The starting design was a 113-residue nanobody (VHH), modelled against a DUF1330 domain-containing protein from Actinomycetes. It lay across a helical surface of the target and reached a neighbouring strand.

Target sequence: MTVRLCALLWPHDGKDTELRRYEDAVLPLLTEHGGTLVARETVTRTSPDDPLEIHVLEFRDQAGLDGYLTDPRRLALEDDRVRAIARSQVLRLRA

Starting nanobody: QVQLQESGGGLVQAGGSLRLSCAASGNTNTNDLEGWYRQAPGKEREFVAAIGYLGNPKYADSVKGRFTISRDNAKNTVYLQMNSLKPEDTAVYYCASDFVSYWGQGTQVTVSS

This is the structural model for those sequences.
């Protein structure tokens, strides 16, 4: 069953570039796990309450999502993720 | 907001066992990756184990065969069963959830020789 997600990402103060760099490094891994980056949008932020980036992701199935999240290359960047991203919110979307 | 609460740490003799728990509360229905990391004094934080929503585990080489990660999706709780503990396993153990971008305050595990 297809898994569709909307991820909203907030950087730590002054870490916009680091957030983008982290996502640039991990998003290419999606295709190796049956995933597709459907959209990657940068928000014109008018307050700190606005996220910096919005991603729509789609995986062929839950096993693909699990594989992406546990990819050793992604796990190796966890410190980079924590330093760059202050908050995230993930919504399941109807397939 | 999601919160993660670690428990189960303590002092144990080498060769002993402990079971760590990570309970998630708040808006938790996200099919997220859950995992454990640890940090010993003077060392960098290191990956220990992770488990996907379908229950497929991943382990660091240093703990394979001794530690078992599991999850109970109905209770939003992840467990780390630690057997055959060694002094080298002494660390603060942190639970992490990928979608929440949260590290708990950690639970201390001390293994005495």
């Amino acid at each position: 069953m297809t898994v569709r997600l909307c991820a909203l990402l907030w950087p730590h103060d002054g870490k916009d570039t680091e957030l983008r760099r982290y996502e640039d490094a991990v998003l290419p891994l999606l295709t190796e796990h049956g995933g597709t980056l459907v959209a990657r949008e940068t928000v014109t932020r008018t307050s700190p309450d606005d996220p910096l980036e919005i991603h729509v992701l789609e995986f062929r199935d839950q096993a693909g999502l699990d594989g992406y999240l546990t990819d050793p290359r992604r796990l190796a960047l966890e410190d980079d993720r924590v330093r760059a991203i202050a908050r995230s919110q993930v919504l399941r979307l109807r397939a | 907001q999601v919160q993660l609460q670690e428990s189960g740490g303590g002092l144990v003799q080498a060769g002993g066992s402990l079971r760590l728990s990570c309970a998630a509360s708040g808006n938790t229905n996200t099919n997220d990756l859950e995992g454990w990391y640890r940090q010993a004094p003077g060392k960098e934080r290191e990956f220990v184990a992770a488990i996907g929503y379908l229950g497929n585990p991943k382990y660091a080489d240093s703990v394979k065969g001794r530690f078992t990660i599991s999850r109970d999706n109905a209770k939003n709780t992840v467990y780390l069963q630690m057997n055959s503990l060694k002094p080298e396993d002494t660390a603060v153990y942190y639970c992490a959830s990928d979608f929440v971008s949260y590290w708990g305050q950690g639970t201390q595990v001390t293994v005495s020789s």

Residues are numbered sequentially along each chain, not by an antibody scheme. In CDR1, N31 hydrogen-bonded to target Q62, and L33 rested on target L69 and T70. In CDR2, Y53 and L54 made backbone hydrogen bonds to target D66. In CDR3, D98 formed salt bridges with target R74 and R81, while F99 lay against target L65, L69 and V90. Framework residues Y37, F47 and W103 covered target L75, E78 and V82.

All structures and outcomes here reflect a prediction model's view of the interface, not laboratory measurements. Each trial was compared with the baseline, the best design up to that point.

## Trial 1: Positions 32 and 99

Together, D32->E and F99->L were predicted to be harmful. D32 had made no consistent contact, whereas F99 had occupied a hydrophobic patch. The variant could not be placed reliably on the target, so its contacts offered no explanation.

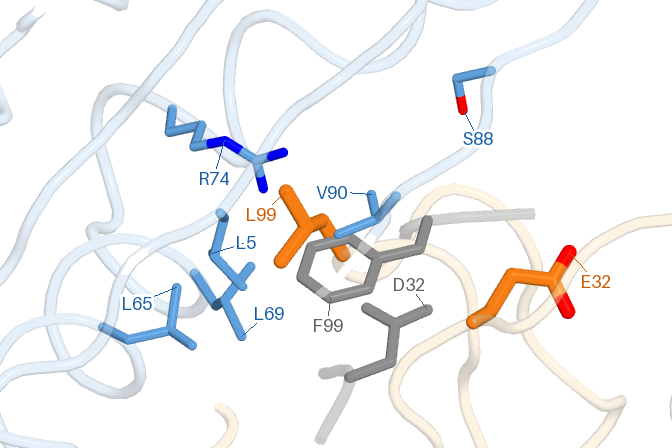
F99->L and D32->E near target L65, L69, S88 and V90, with old side chains in gray, new ones in orange and target residues in blue. The close-ups each come from a single predicted structure, whose polar contacts are dashed; the text follows the consensus of the predictions, so the two can differ.

## Trial 2: Position 32

With D32->E alone, predicted binding was weaker. The pose was again uncertain, leaving the cause unclear. Lengthening this acidic side chain was enough to set the starting design back, so the previous loss could not be pinned on F99->L.

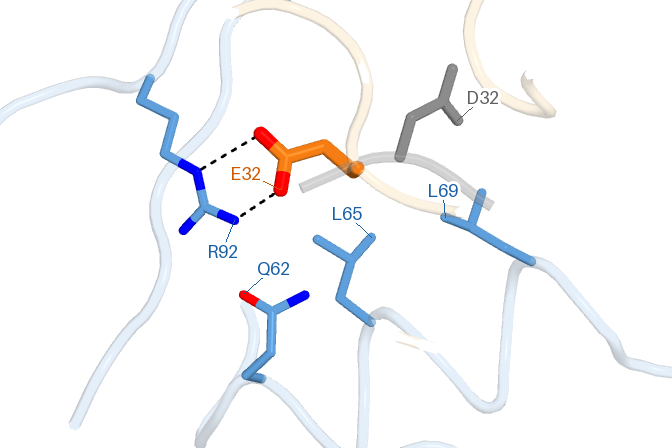
D32->E beside target Q62, L65, L69 and R92.

## Trial 3: Positions 53 and 58

The CDR2 substitutions Y53->R and K58->G were strongly favored by the calculation, and both entered the baseline. R53 kept the tyrosine's contacts with target Q62 and D66, despite lying near the positive target R92. Position 58 only grazed target L75, before and after.

The larger change was a shift in pose. Binder N31 left target Q62, and binder D98 lost its salt bridge to target R74. In exchange, binder D32 gained a hydrogen bond to target Q62, packing against L65 and a salt bridge with R92. Removing the lysine side chain may have let the nanobody settle differently, though neither substitution was tried alone.

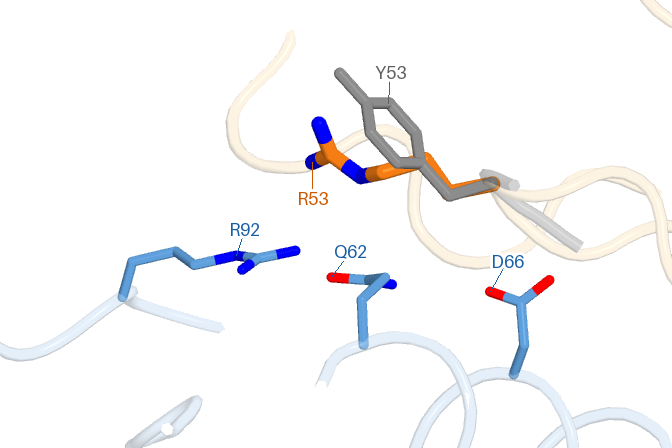
Y53->R with target Q62, D66 and R92.

## Trial 4: Positions 32, 54 and 100

Combining D32->K, L54->H and V100->R made the modelled interaction much weaker. K32 lost the aspartate's contacts, including the salt bridge to target R92, and H54 no longer reached target Q62. R100 lay against target R81 as valine had and paired with target E78, but brought positive charge close to target R74 and R81. Repulsion from these arginines was a plausible contributor.

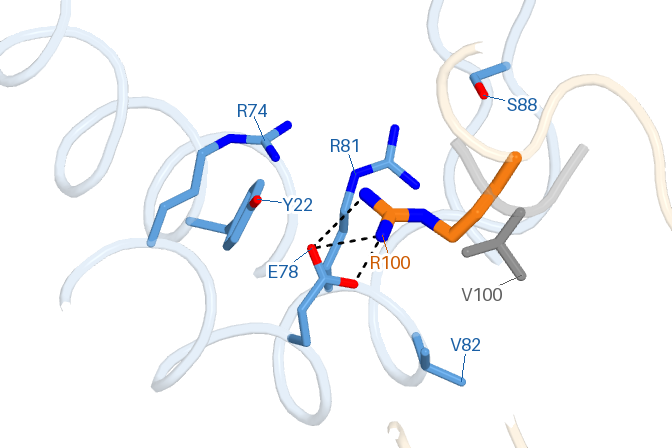
V100->R among target R74, E78, R81 and V82.

## Trial 5: Positions 52, 54 and 99

The variant carrying G52->Y, L54->I and F99->L was predicted to bind far worse. No dependable pose emerged. G52 had sat just within reach of target D66 and T70, so a tyrosine may have crowded that spot, but its effect could not be separated from the others.

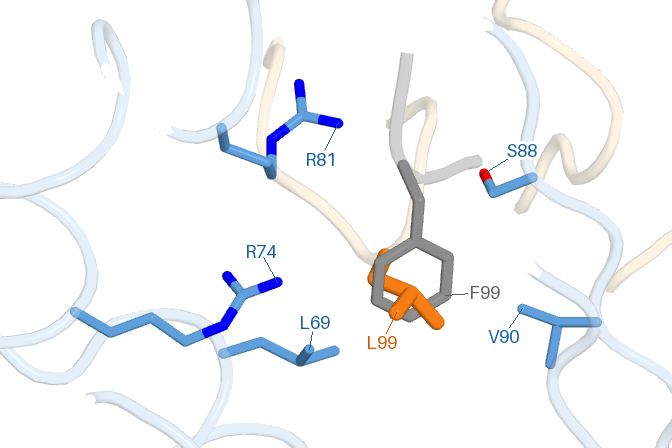
F99->L near target L69, R81, S88 and V90.

## Trial 6: Positions 32 and 99

D32->T with F99->Y left predicted binding about the same, and the baseline was kept. T32 gave up the aspartate's hydrogen bond and salt bridge for glancing contacts. Y99 preserved the packing on target L69 and V90 and added a hydrogen bond to target R74. A gain at one site may have offset a loss at the other.

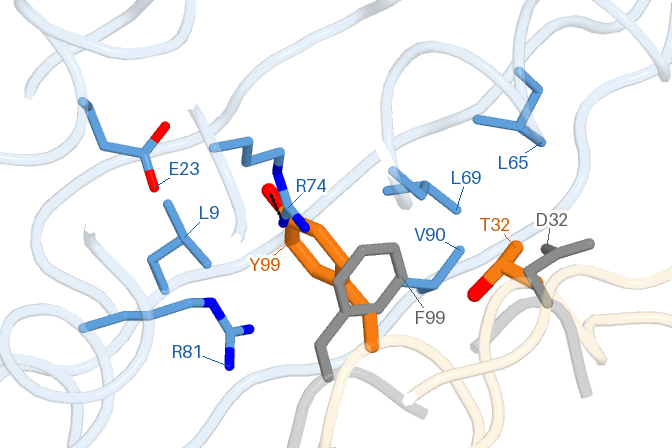
F99->Y and D32->T with target L65, L69, R74, R81 and V90.

## Trial 7: Positions 32, 54 and 59

D32->T, L54->D and Y59->F were strongly disfavored as a set. T32 again lacked the salt bridge, and F59 lost a faint contact with target L75. Where L54 had covered target Q62, A63 and D66, D54 met only D66, placing acid against acid. Since D32->T had been tolerated in the previous combination, position 54 was the likelier cause.

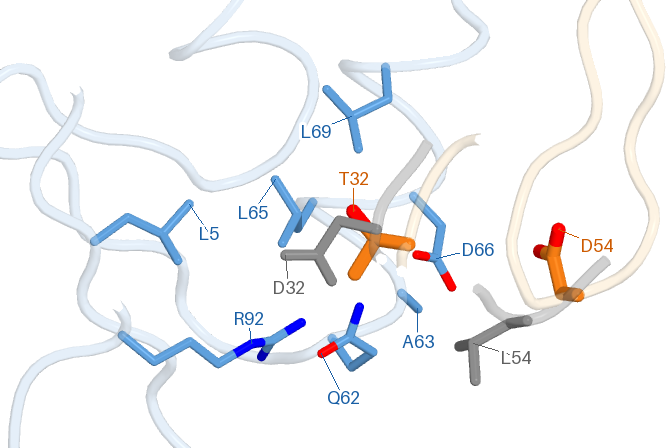
D32->T and L54->D near target Q62, A63, D66 and R92.

## Trial 8: Position 100

V100->N was predicted to be harmless, but brought no gain and was not adopted. Valine's packing against target R81 gave way to a hydrogen bond from asparagine to target E78, apparently an even trade on this charged surface.

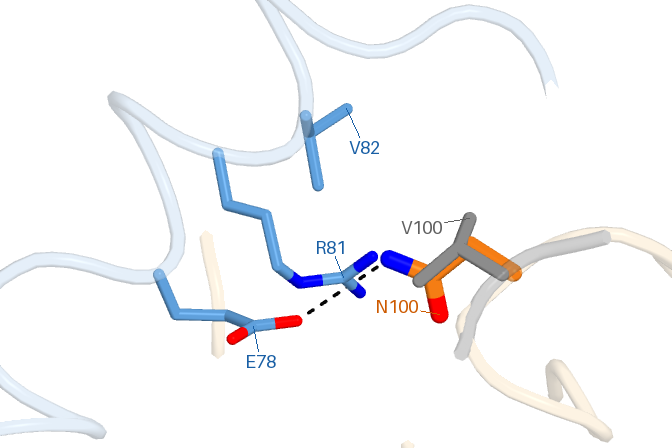
V100->N beside target E78, R81 and V82.

## Trial 9: Positions 52 and 99

After G52->L and F99->S, predicted binding was much weaker. L52 pressed against target D66, L69 and T70, while the small, polar S99 lost the phenylalanine's hold on target L69 and V90. The nanobody shifted, and binder D32 separated from target Q62, L65 and R92. New contacts, including a salt bridge from binder R45 to target D79, evidently did not compensate.

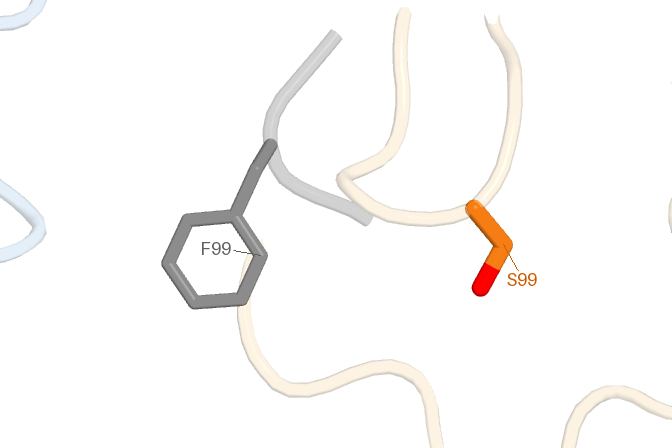
F99->S, with the old binder overlaid on the new pose and no target residue near enough to draw.

## Trial 10: Position 53

R53->D was disfavored by the calculation. Charge alone would have suggested otherwise, given the nearby target R92. However, D53 lost the packing on target Q62, keeping only the backbone hydrogen bond to target D66. Binder D32 also lost its contacts, while binder D98 formed salt bridges with target R74 and R81, as in the starting design. Arginine therefore seemed to support the arrangement that engaged D32.

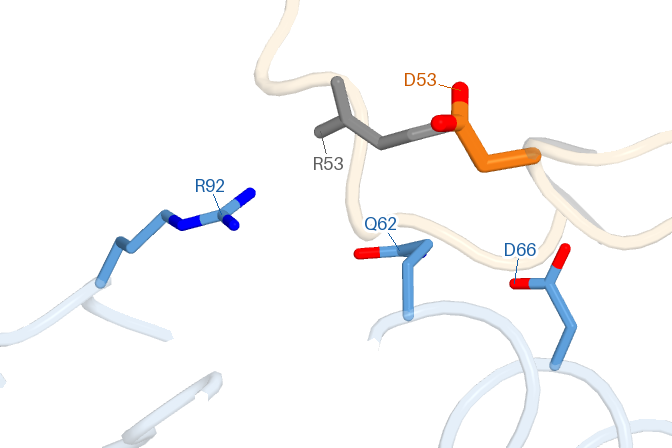
R53->D with target Q62, D66 and R92.

## Trial 11: Positions 29 and 58

N29->M with G58->V was predicted to be very harmful. Position 29 made no lasting contact in either form. V58 added packing on target T70 and L75, but binder F47 lost its backbone hydrogen bond to target D79, and binder N56 came off target T70. A side chain at 58 may have wedged neighbouring contacts apart.

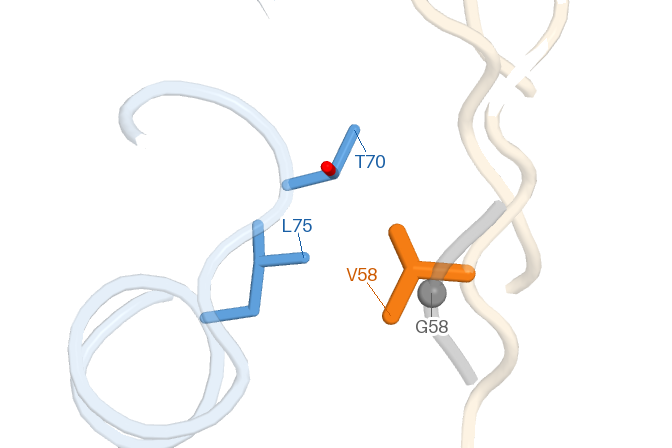
G58->V beside target T70 and L75.

## Trial 12: Position 57

P57->G left the modelled interaction essentially unchanged and was not carried forward. Proline had only brushed target T70, and glycine made no regular contact. Neither that touch nor the ring's rigidity appeared important.

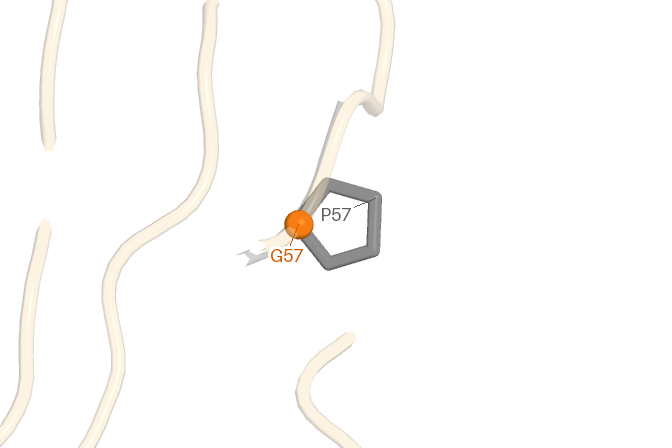
P57->G, with no target residue close enough to show.

## Trial 13: Positions 99 and 101

F99->R and S101->T together were neutral in the calculation, so the baseline stood. R99 lost target L69 but still lay against target V90 and hydrogen-bonded to its backbone. T101 exchanged hydrogen bonds with target S88 for packing on R87. Arginine's long hydrocarbon stem may have partly replaced the aromatic ring.

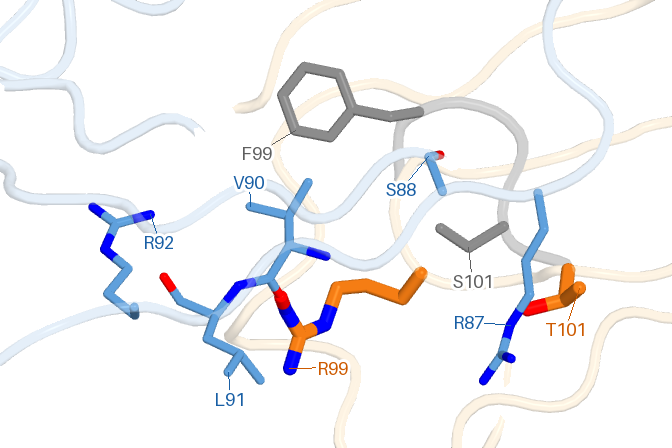
F99->R and S101->T near target R87, S88 and V90, with the old binder overlaid on the new pose.

## Trial 14: Position 29

The N29->L variant was predicted to bind about as well as the baseline and was set aside. Neither side chain engaged the target consistently. This tolerance suggested that G58->V had been the costly substitution in trial 11, although methionine at 29 was not tested alone.

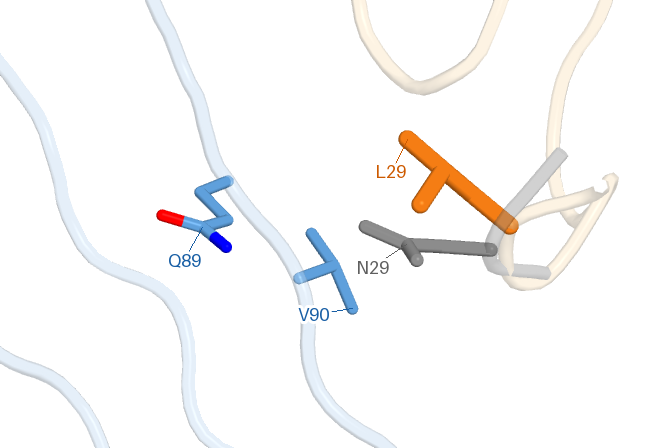
N29->L with target Q89 and V90.

## Trial 15: Positions 33 and 58

L33->S and G58->M made predicted binding far weaker. The variant had no reliable placement, so only the old contacts offered clues. Serine would remove the leucine's hydrophobic contact with target L69, and methionine would add bulk beside target L75.

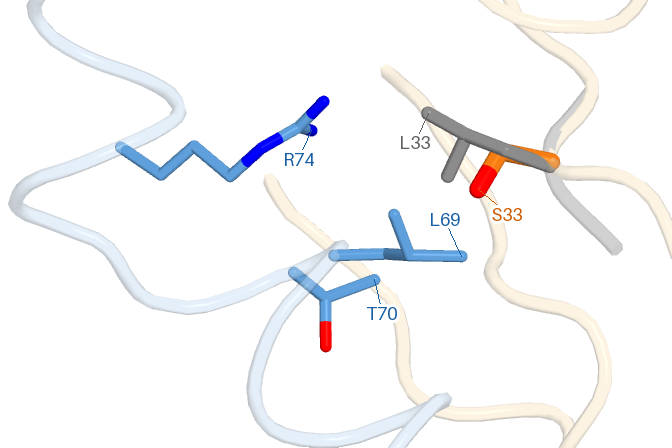
L33->S near target L69, T70 and R74, with the variant overlaid on the earlier design's pose.

## Trial 16: Position 32

D32->E was predicted to be helpful and joined the baseline. E32 kept the hydrogen bond to target Q62, the packing on L65 and the salt bridge with R92, perhaps reaching them more comfortably with its extra methylene. Binder N56 also switched from packing on target T70 to hydrogen-bonding with it.

The same substitution had been disfavored in trial 2, before the pose shifted and gave position 32 steady partners. A substitution's value can depend on the design that receives it.

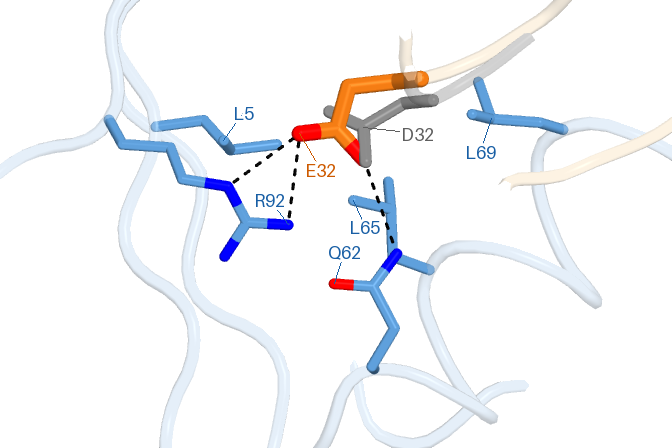
D32->E among target Q62, L65, L69 and R92.

## Trial 17: Positions 98, 99 and 100

With D98->M, F99->L and V100->N, the modelled interaction got stronger, and all three were carried forward. D98 had only skimmed target S88, whereas M98 lay against target E78 and made a backbone hydrogen bond to R81. L99 retained the packing on target L69 and V90, and its backbone now bonded to target S88 and the backbone of Q89. N100 traded valine's contact with target V82 for a hydrogen bond to the backbone of target V90.

Closer pairing with the target strand, and removal of an acid from the vicinity of target E78, may explain the gain. The credit belonged to the combination.

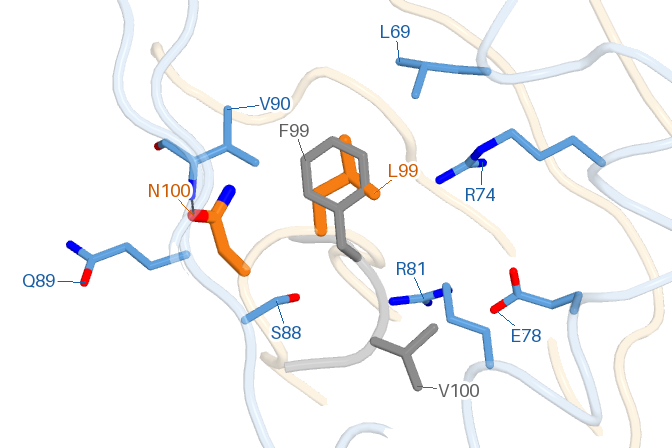
F99->L and V100->N with target L69, E78, S88, Q89 and V90.

## Trial 18: Positions 98 and 101

M98->Y with S101->W was heavily disfavored by the calculation. Y98 reproduced the methionine's contacts. W101 spread over target R81, V82, I85, A86 and R87, replacing serine's hydrogen bond to the target S88 backbone with one to the A86 backbone. The contacts did not clearly explain the loss, though the bulky rings may have strained the loop's fit.

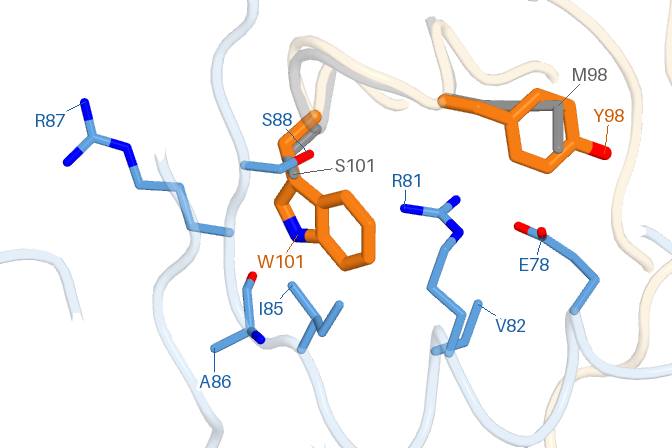
S101->W and M98->Y near target E78, R81, V82, A86 and R87.

## Trial 19: Position 58

G58->R was predicted to bind much worse. Where glycine had scarcely met target L75, arginine lay across target T70, P72 and L75 and hydrogen-bonded to the T70 backbone. Meanwhile, binder R53 lost its packing on target Q62. As with valine and methionine, the result suggested that bulk here interfered with the seating of the nanobody.

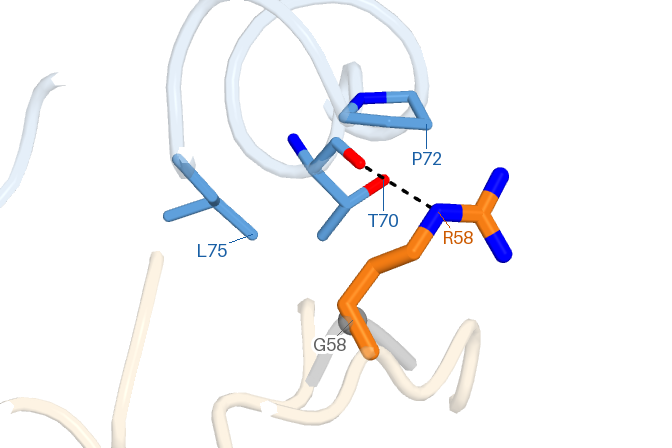
G58->R beside target T70, P72 and L75.

## The final design

The best design came from trial 17 and carried D32->E, Y53->R, K58->G, D98->M, F99->L and V100->N. It was predicted to bind far better than the start, with a confidently modelled interface.

Final nanobody: QVQLQESGGGLVQAGGSLRLSCAASGNTNTNELEGWYRQAPGKEREFVAAIGRLGNPGYADSVKGRFTISRDNAKNTVYLQMNSLKPEDTAVYYCASMLNSYWGQGTQVTVSS

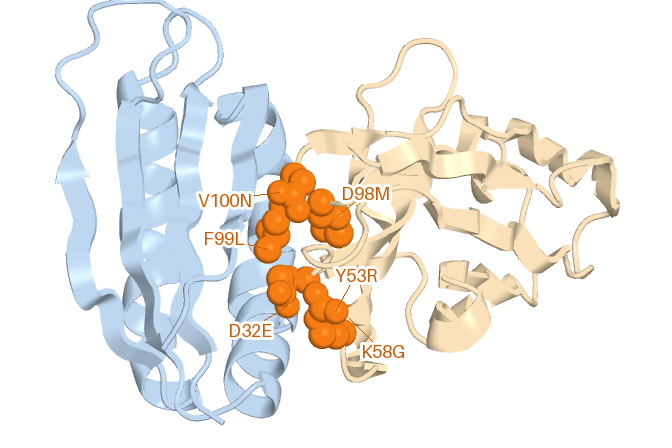
The whole final complex, with the target in pale blue, the binder in pale orange and side chains that differ from the start as orange spheres.

## What this target wants

Around target Q62, D66 and R92, the predictions favor glutamate at binder position 32, provided that R53 and G58 accompany it. They also favor keeping L54 against target Q62, A63 and D66, and L33 against target L69, although these leucines were only replaced alongside other residues.

In CDR3, they favor M98, L99 and N100 together, supplying hydrophobic contact with target L69 and V90 and hydrogen bonds along the strand, with a small residue at 101. Framework Y37, F47 and E44, never varied, complete the modelled interface along target L75 to R83.

The clearest things to avoid are a bulky side chain at 58 and an acid at 53. Evidence from combined substitutions also argues against bulk at 52, lysine at 32, aspartate at 54, serine at 33 or 99, and paired aromatics at 98 and 101. Larger side chains often added contacts while weakening predicted binding, so the predictions favor those that preserve the fit of the whole interface.